Side-chain swaps in a nanobody against an IrrE N-terminal-like domain

The target is an IrrE N-terminal-like domain-containing protein from an Anaerolineales bacterium. Its binding site is made mostly of loops, edged by helices, and mixes basic side chains with hydrophobic ones. The binder is a 126-residue nanobody, numbered sequentially rather than by an antibody scheme. Every structure and binding outcome here is computed, not measured.

Target sequence: MPETHSALALAAEDTWEAGELAMLDEIVTAVVGALDRQGLNGRELLDGYQFRRQPGEYLVDRPGDIALVNHATQEITLADAAFKRLRGFYIIHELGHVVDWRTGRQLSATFHARIGSDLENQATADGFWLNLHARDDLEEATADAFALWIMAAYAPGYRPVFAYTPLTADYEGLKAALAASLAALPRP

Starting nanobody: QVQLQESGGGLVMTGGSLRLSCAVSGRTFDDFIVAWFRQAPGKEREFVSGMLVFNGASYSADSVKDRFTISRDKTKNTVYLQMNSLKPEDTAVYYCAAVDENKLPRIDNPSDYDYWGQGTQVTVSS

In silico complex, binder last:
Amino acid sequence: MPETHSALALAAEDTWEAGELAMLDEIVTAVVGALDRQGLNGRELLDGYQFRRQPGEYLVDRPGDIALVNHATQEITLADAAFKRLRGFYIIHELGHVVDWRTGRQLSATFHARIGSDLENQATADGFWLNLHARDDLEEATADAFALWIMAAYAPGYRPVFAYTPLTADYEGLKAALAASLAALPRP
Amino acid sequence: QVQLQESGGGLVMTGGSLRLSCAVSGRTFDDFIVAWFRQAPGKEREFVSGMLVFNGASYSADSVKDRFTISRDKTKNTVYLQMNSLKPEDTAVYYCAAVDENKLPRIDNPSDYDYWGQGTQVTVSS
């Protein structure tokens, strides 16, 4: 019997395919394991969150989105494409947002301080456009880096090729900065 | 059966532009990473530009990133390479390649691509 206690928080009224449940179990196991190896309590960080399923390629009322976390309701909502794309990369991306939120955004703050390289500065600091979008971009960059860090653990040789150009230019540095940021987080 | 058909190559003067097309058939277009490679005589095949078809995320080699743009049209199952400010060193046979995104390929490694077009010649004259 496959077991994952993080996936126990599935919305009972939603319809789940067996392959989807298996993928969520695999992903949550990988995320919890990686966090635990950093000296964090992965199960506690994810506790309280629930996966929700929305049928359709994209999320309803969110054109172009395939996965989304709502921290007020602690729901991670997944469309069809979230299970089809890059072996769950976008699902792991949302779990990166959960970890960042549960650390009081210390993960993203620390990650930003560490990647104050040209790559990070070009993504966030191009002149007079530092507004809510720039802050949203910073959290998105952290969640992408989190997903890349997880993917490197169970898909060796994977090299990201996404539109987040600064992330692809220094992939090894990005992974190291994220790992160091996780290691710097407070412990209970 | 997955098939890739390139078109749009030809002869162009230095400073000119060309647009290459790669029509993909035989499987769901959105499931691919599609990339352009090129090979000049006596040289190794080299990466030019690639795209995750699903959302349009792309990456280009440093030598071309300010002059070449990759794009796609999902209604035509086609990936394009817009090549501007062409130089004689851009002369090569250009190949379209594809691989299922879930194989998690290195975008710039030709050995990771399962499907290849026949190639189209681009010649940039002085």
């Amino acid at each position: 019997m496959p077991e994952t206690h993080s996936a126990l928080a599935l919305a009972a009224e939603d319809t789940w395919e067996a392959g989807e449940l298996a993928m969520l179990d695999e992903i949550v196991t990988a995320v919890v394991g990686a966090l635990d190896r950093q000296g964090l309590n992965g199960r506690e960080l994810l506790d309280g969150y629930q996966f929700r399923r929305q049928p359709g390629e994209y999320l309803v009322d969110r054109p172009g989105d395939i996965a989304l976390v709502n921290h007020a309701t602690q729901e991670i909502t997944l469309a069809d494409a979230a299970f089809k794309r890059l072996r769950g990369f976008y699902i792991i991306h949302e779990l990166g947002h959960v970890v960042d939120w549960r650390t009081g955004r210390q993960l993203s703050a620390t990650f930003h301080a560490r990647i104050g390289s040209d790559l990070e500065n070009q993504a966030t600091a191009d002149g007079f456009w530092l507004n809510l979008h720039a802050r949203d971009d910073l959290e998105e960059a952290t969640a992408d880096a989190f997903a890349l860090w997880i993917m490197a653990a169970y898909a060796p040789g994977y090299r990201p090729v996404f539109a987040y150009t600064p992330l692809t230019a220094d992939y090894e540095g990005l992974k190291a900065a994220l790992a160091a940021s996780l290691a710097a987080l407070p412990r209970p | 059966q997955v098939q890739l058909q390139e078109s749009g190559g030809g002869l162009v003067m230095t400073g000119g532009s060309l647009r290459l097309s790669c029509a993909v058939s035989g499987r769901t277009f959105d499931d691919f990473i599609v990339a352009w490679f090129r090979q000049a005589p006596g040289k190794e095949r080299e990466f030019v530009s690639g795209m995750l078809v699903f959302n349009g995320a792309s990456y280009s080699a440093d030598s071309v990133k300010d002059r070449f743009t990759i794009s796609r049209d999902k209604t035509k199952n086609t990936v394009y390479l817009q090549m501007n400010s062409l130089k004689p060193e851009d002369t090569a046979v250009y190949y379209c390649a594809a691989v299922d995104e879930n194989k998690l390929p290195r975008i710039d490694n030709p050995s990771d691509y399962d499907y290849w077009g026949q190639g189209t010649q681009v010649t940039v004259s002085s």

Initially, the nanobody's CDR1 meets target R85, CDR2 reaches target Y58, Y90 and F162, and CDR3 lies along target K84 to R87 and Y158 to V161. Each trial applies swaps to the parent, the best design so far. Swapped residues always belong to the nanobody, and the partners they touch belong to the target.

Trial 1 makes F54->I and A57->S in CDR2. F54 rests against Y58, I66, A81 and R85, and A57 against F162 and A163. Predicted binding is greatly reduced, with no reliable pose. Isoleucine may cover that patch less well than a flat ring, though the serine could also contribute.

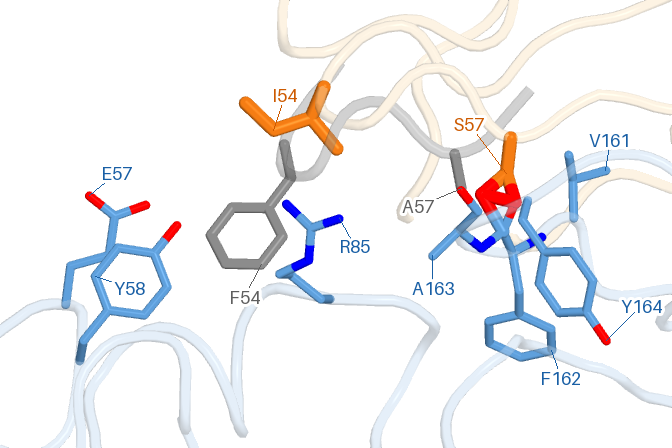
A57->S and F54->I near target Y58, R85 and F162, with old side chains gray, new ones orange and target residues blue. Only one of the repeated predictions is pictured each time, with dashes for its possible hydrogen bonds; the discussion ignores those that don't recur across predictions.

Trial 2 combines D30->E, F54->Q and R106->V. In CDR1, D30 has a backbone hydrogen bond with R85 and sits near the like-charged E57; in CDR3, R106 leans on the equally positive R159. The swaps are predicted to destabilize the complex. Both charge conflicts disappear, E30 keeps the bond and V106 touches G157. However, Q54 retains only R85, and nanobody N55 loses its hydrogen bond to Y90. Lost packing probably outweighs the electrostatic relief.

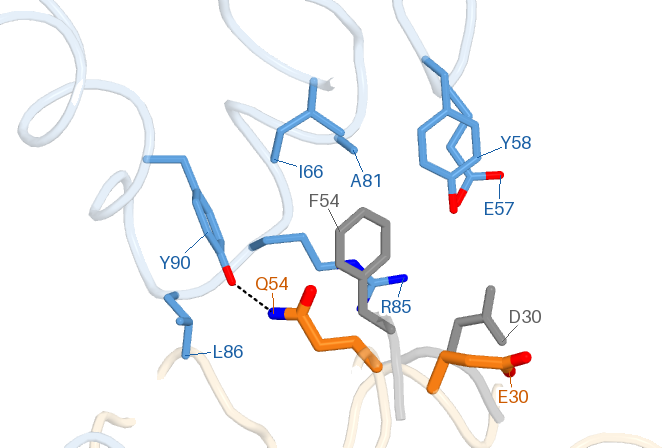
F54->Q and D30->E beside target E57, Y58, I66 and R85.

Trial 3 pairs D30->E, again by R85, with S58->N and L104->F. S58 in CDR2 grazes V161, while L104 in CDR3 nestles among L86, R87, M151 and Y158. Predicted binding is reduced. F104 keeps those partners and N58 brushes F128, but the pose shifts. Nanobody D112 gains a salt bridge to R159, among other new contacts, while L52 leaves L86 and R106 leaves R159. The bulkier ring may force this rearrangement.

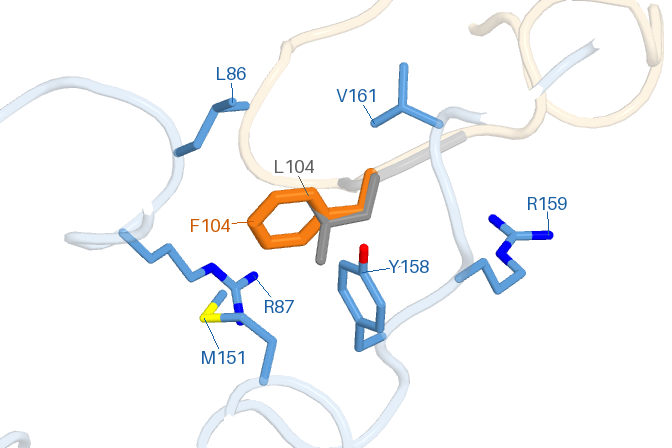
L104->F among target L86, R87, M151 and Y158, with the parent laid onto the new pose.

Trial 4 makes E101->Y and L104->V in CDR3. E101 lies against R85 and L86, forming a salt bridge with the first and a hydrogen bond to the backbone of the second; L104 occupies the neighboring pocket. The pair is predicted to destabilize the complex severely, leaving its geometry uncertain. Losing the acid and shortening the hydrophobic side chain are both plausible causes.

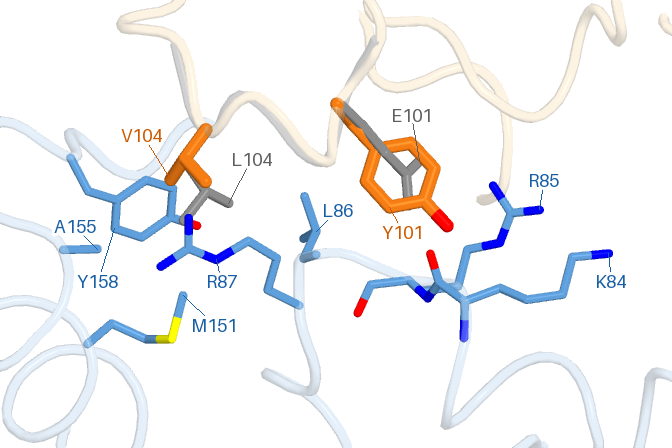
E101->Y and L104->V near target R85, L86 and M151, laid onto the parent's pose.

Trial 5 changes a run of CDR3 with P105->V, R106->P and I107->F. P105 skims R159, R106 presses against it, and I107 touches V161. Predicted binding is reduced. V105 has no lasting partner, while P106 and F107 keep their predecessors' packing. These contacts explain little, although moving a proline could alter the loop's shape.

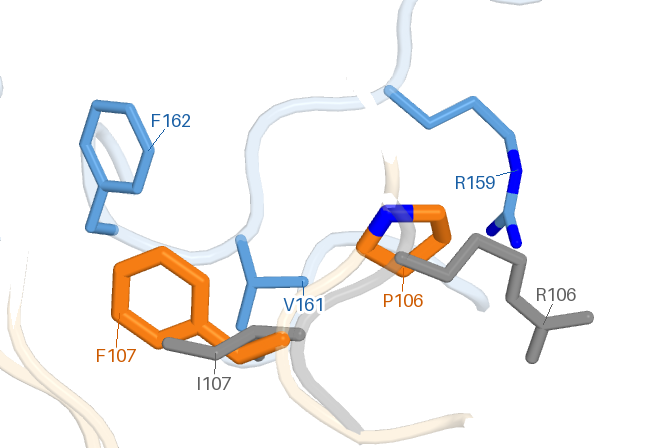
R106->P and I107->F by target R159 and V161, with the parent laid onto the new pose.

Trial 6 makes L52->I and F54->L in CDR2, where L52 bridges L86 and F162, and F54 covers the patch around Y58. Predicted binding is sharply reduced, and no dependable pose emerges. Both swaps preserve hydrophobicity, which suggests that shape matters too.

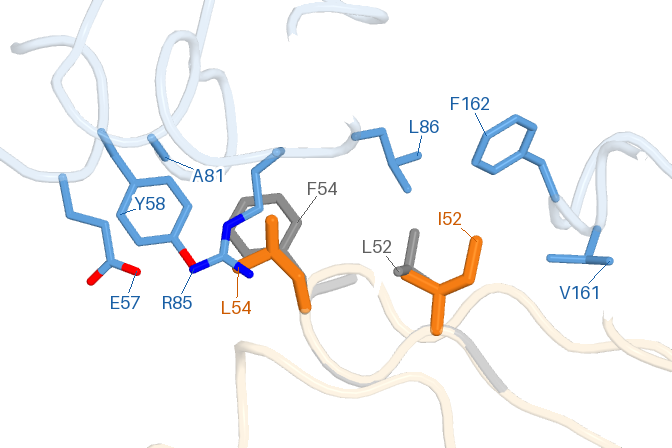
F54->L and L52->I near target Y58, R85, L86 and F162, laid onto the parent's pose.

Trial 7 applies F54->H at the Y58 and I66 patch and L104->Q at the M151 and Y158 pocket. Together they are predicted to destabilize the complex greatly, and the nanobody cannot be placed with confidence. Burying polar groups costs them their bonds to water, and these surfaces probably offer little in return.

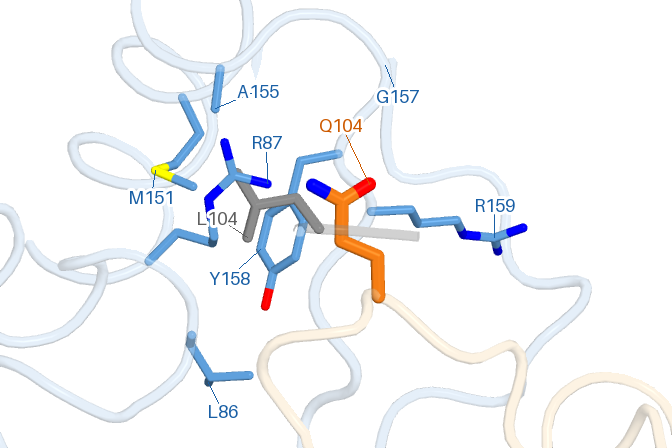
L104->Q near target L86, M151 and Y158.

Trial 8 combines A57->I beside F162, L104->R in the pocket by M151, and R106->W against R159. Predicted binding is much reduced, without a trustworthy pose. All three side chains grow, so crowding is possible, and R104 would bring positive charge close to R87.

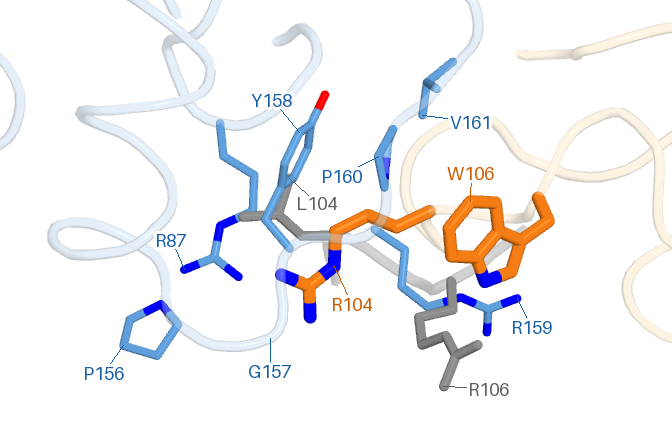
L104->R and R106->W near target R87, Y158 and R159.

Trial 9 makes L52->K, between L86 and F162, and I107->W, on V161. A large destabilization of the complex is predicted, and the binding geometry is unresolved. Lysine would place a charge between hydrophobic partners, and tryptophan may be too bulky.

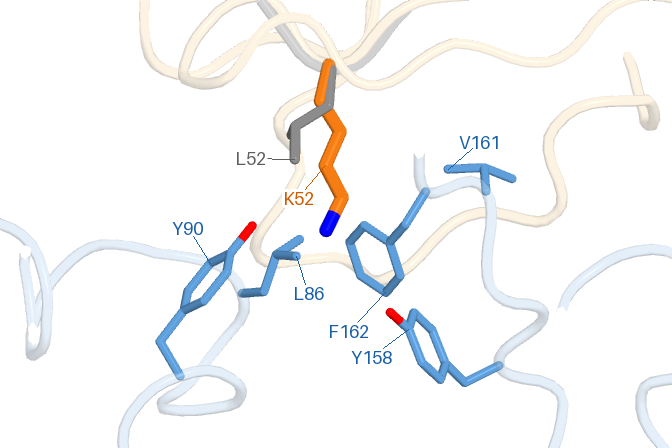
L52->K near target L86 and F162, laid onto the parent's pose.

Trial 10 brings together D30->Q near E57 and R85, F54->N at the Y58 patch, and R106->W at R159. Predicted binding is heavily reduced, with no convincing pose. Removing the like-charge pairs again fails to rescue a design lacking F54, though the tryptophan may share responsibility.

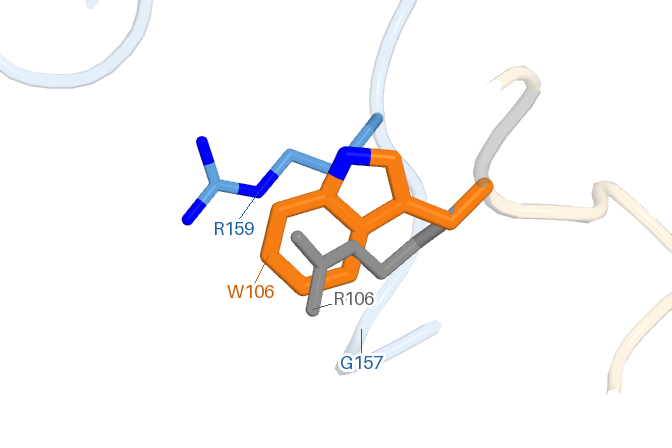
R106->W beside target G157 and R159, laid onto the parent's pose.

Trial 11 makes A57->D, next to F162 and A163, and I107->Y, on V161. The pair is predicted to stabilize the complex greatly and becomes the parent. D57 keeps only F162. Y107 packs against both R159 and V161, and nanobody P105 and Y107 each form a backbone-to-backbone hydrogen bond with R159. Closer pairing of the two main chains likely helps, although neither swap is tested alone.

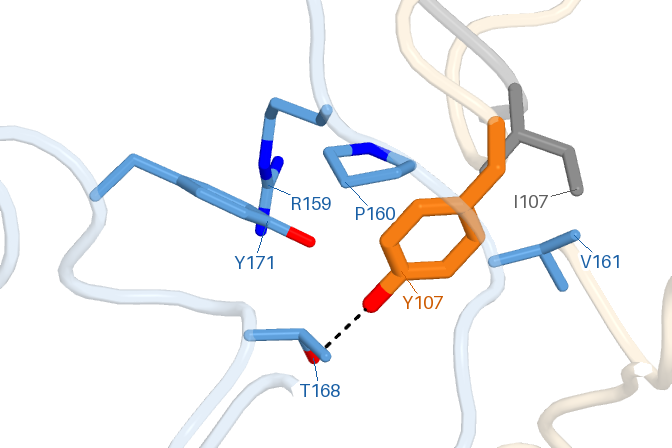
I107->Y beside target R159, P160 and V161.

Trial 12 makes N102->A, P105->M and Y107->H. In CDR3, N102 hydrogen-bonds to the backbone of K84, L86 and R87, while P105 and Y107 hold the backbone of R159. Predicted binding is greatly reduced. A102 keeps only R87, M105 moves to G157 and Y158, and H107 touches only V161. The pose shifts, adding contacts at F162 and Y90 but pulling F54 from Y58 and L104 from L86 and R87. Losing hydrogen bonds to both target loops probably unseats CDR3.

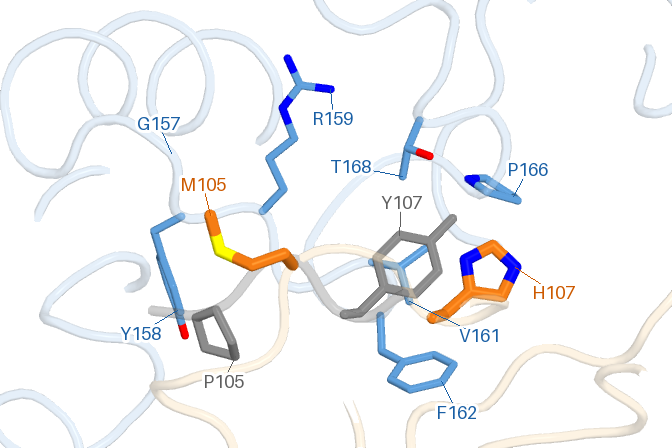
Y107->H and P105->M near target G157, Y158, R159 and V161.

Trial 13 combines Y59->G, R106->S and Y107->H. Y59 in CDR2 only brushes V161, R106 rests on R159, and Y107 spans R159 and V161. Predicted binding is improved, and this becomes the parent. G59 pairs its backbone with that of V161, and S106 hydrogen-bonds to R159. H107 keeps the main-chain pairing, adds hydrogen bonds to the backbone of R159 and P160, and extends its packing to P160 and Y171. Nanobody E101 does lose its bond to L86. Smaller side chains may let the chains approach more closely. Histidine also appeared in trial 12, so its value seems to depend on its neighbors, here including N102 and P105.

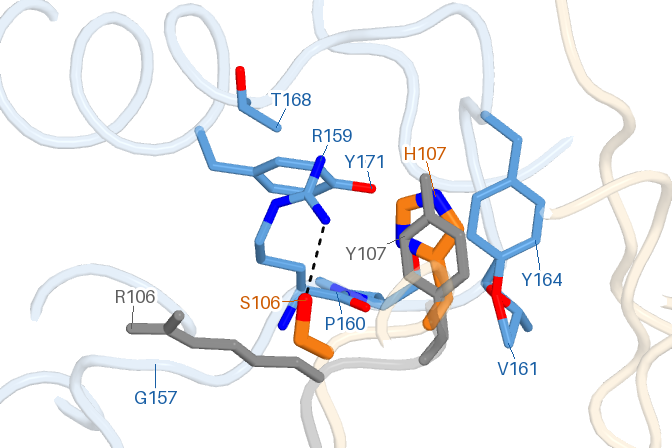
Y107->H and R106->S by target R159, P160, V161 and Y171.

Trial 14 makes D31->S and L52->I. In this parent, D31 of CDR1 forms salt bridges with K84 and R85, and L52 still joins L86 to F162. These swaps are predicted to destabilize the complex. S31 hardly reaches R85, and I52 trades L86 for V161, so both lost charge pairing and altered packing may count. A pose survives here, hinting that F54->L contributed in trial 6, although the parents differ.

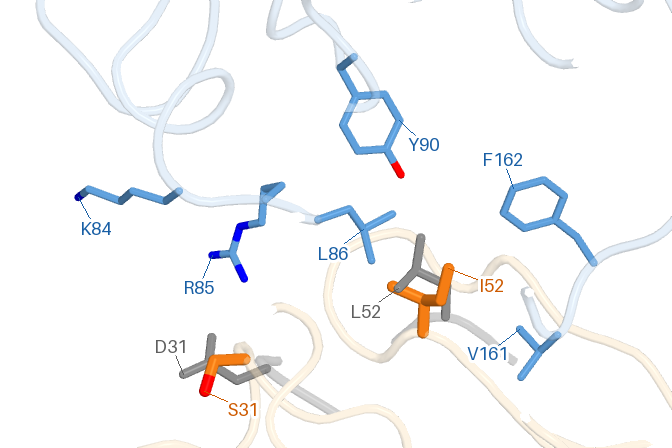
L52->I and D31->S near target K84, R85, L86 and F162.

Trial 15 combines D31->N, G50->D and L104->H. D31 pairs with K84 and R85, G50 in CDR2 lightly touches V161, and L104's pocket now includes A155. Predicted binding is drastically reduced, and no credible pose remains. Neutralizing D31, adding a charge near V161 and making position 104 polar could each be costly.

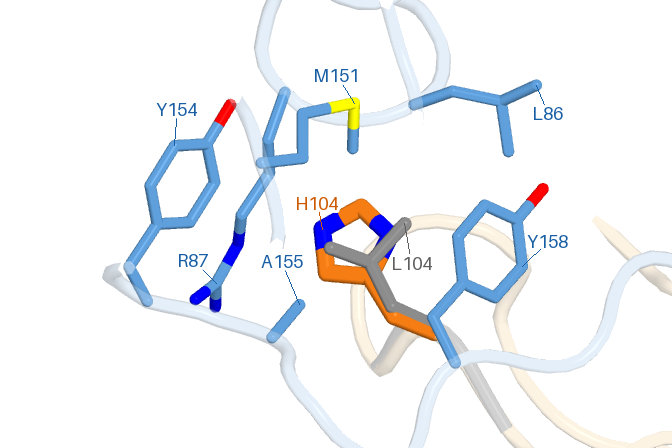
L104->H among target L86, M151, A155 and Y158, laid onto the parent's pose.

The best design overall comes from trial 13 and differs from the start by A57->D, Y59->G, R106->S and I107->H. Its predicted binding is greatly improved over the start, and its interface is modelled with confidence.

Final nanobody: QVQLQESGGGLVMTGGSLRLSCAVSGRTFDDFIVAWFRQAPGKEREFVSGMLVFNGDSGSADSVKDRFTISRDKTKNTVYLQMNSLKPEDTAVYYCAAVDENKLPSHDNPSDYDYWGQGTQVTVSS

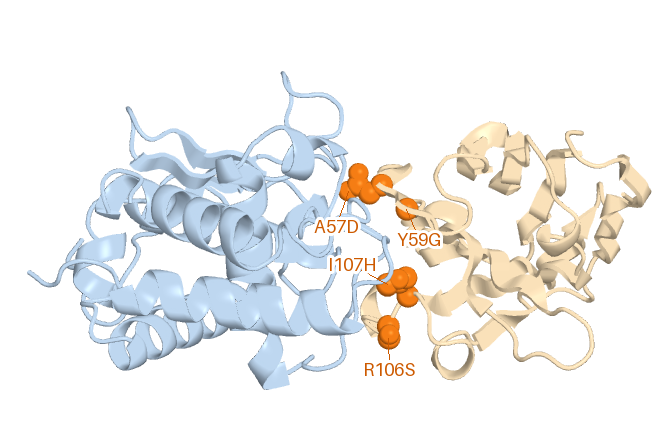
The final complex, with the target pale blue, the nanobody pale orange and side chains that differ from the start as orange spheres.

Because swaps always came in groups, the preferences at individual positions are inferences. The predictions favor three hydrophobic anchors on the nanobody: F54 against target Y58, I66, A81 and R85; L52 between target L86 and F162; and L104 in the pocket around target M151 and Y158. Every variant replacing one of them fares worse, even with a similar side chain.

Around these anchors, the predictions favor acids facing the target's basic residues: nanobody D31 at K84 and R85, E101 at R85, and D108, which forms a salt bridge with R159 in the final design. Nanobody N102 supplies an amide for the backbone of the target's K84 to R87 loop, and N55 another for Y90. The gains gather along target R159 to F162, where nanobody G59, P105 and H107 pair backbone to backbone, S106 offers a small polar side chain, and D57 is accommodated. The changes to avoid are polar, charged or reshaped anchors, removal of the acids or N102, and tryptophan at 106 or 107.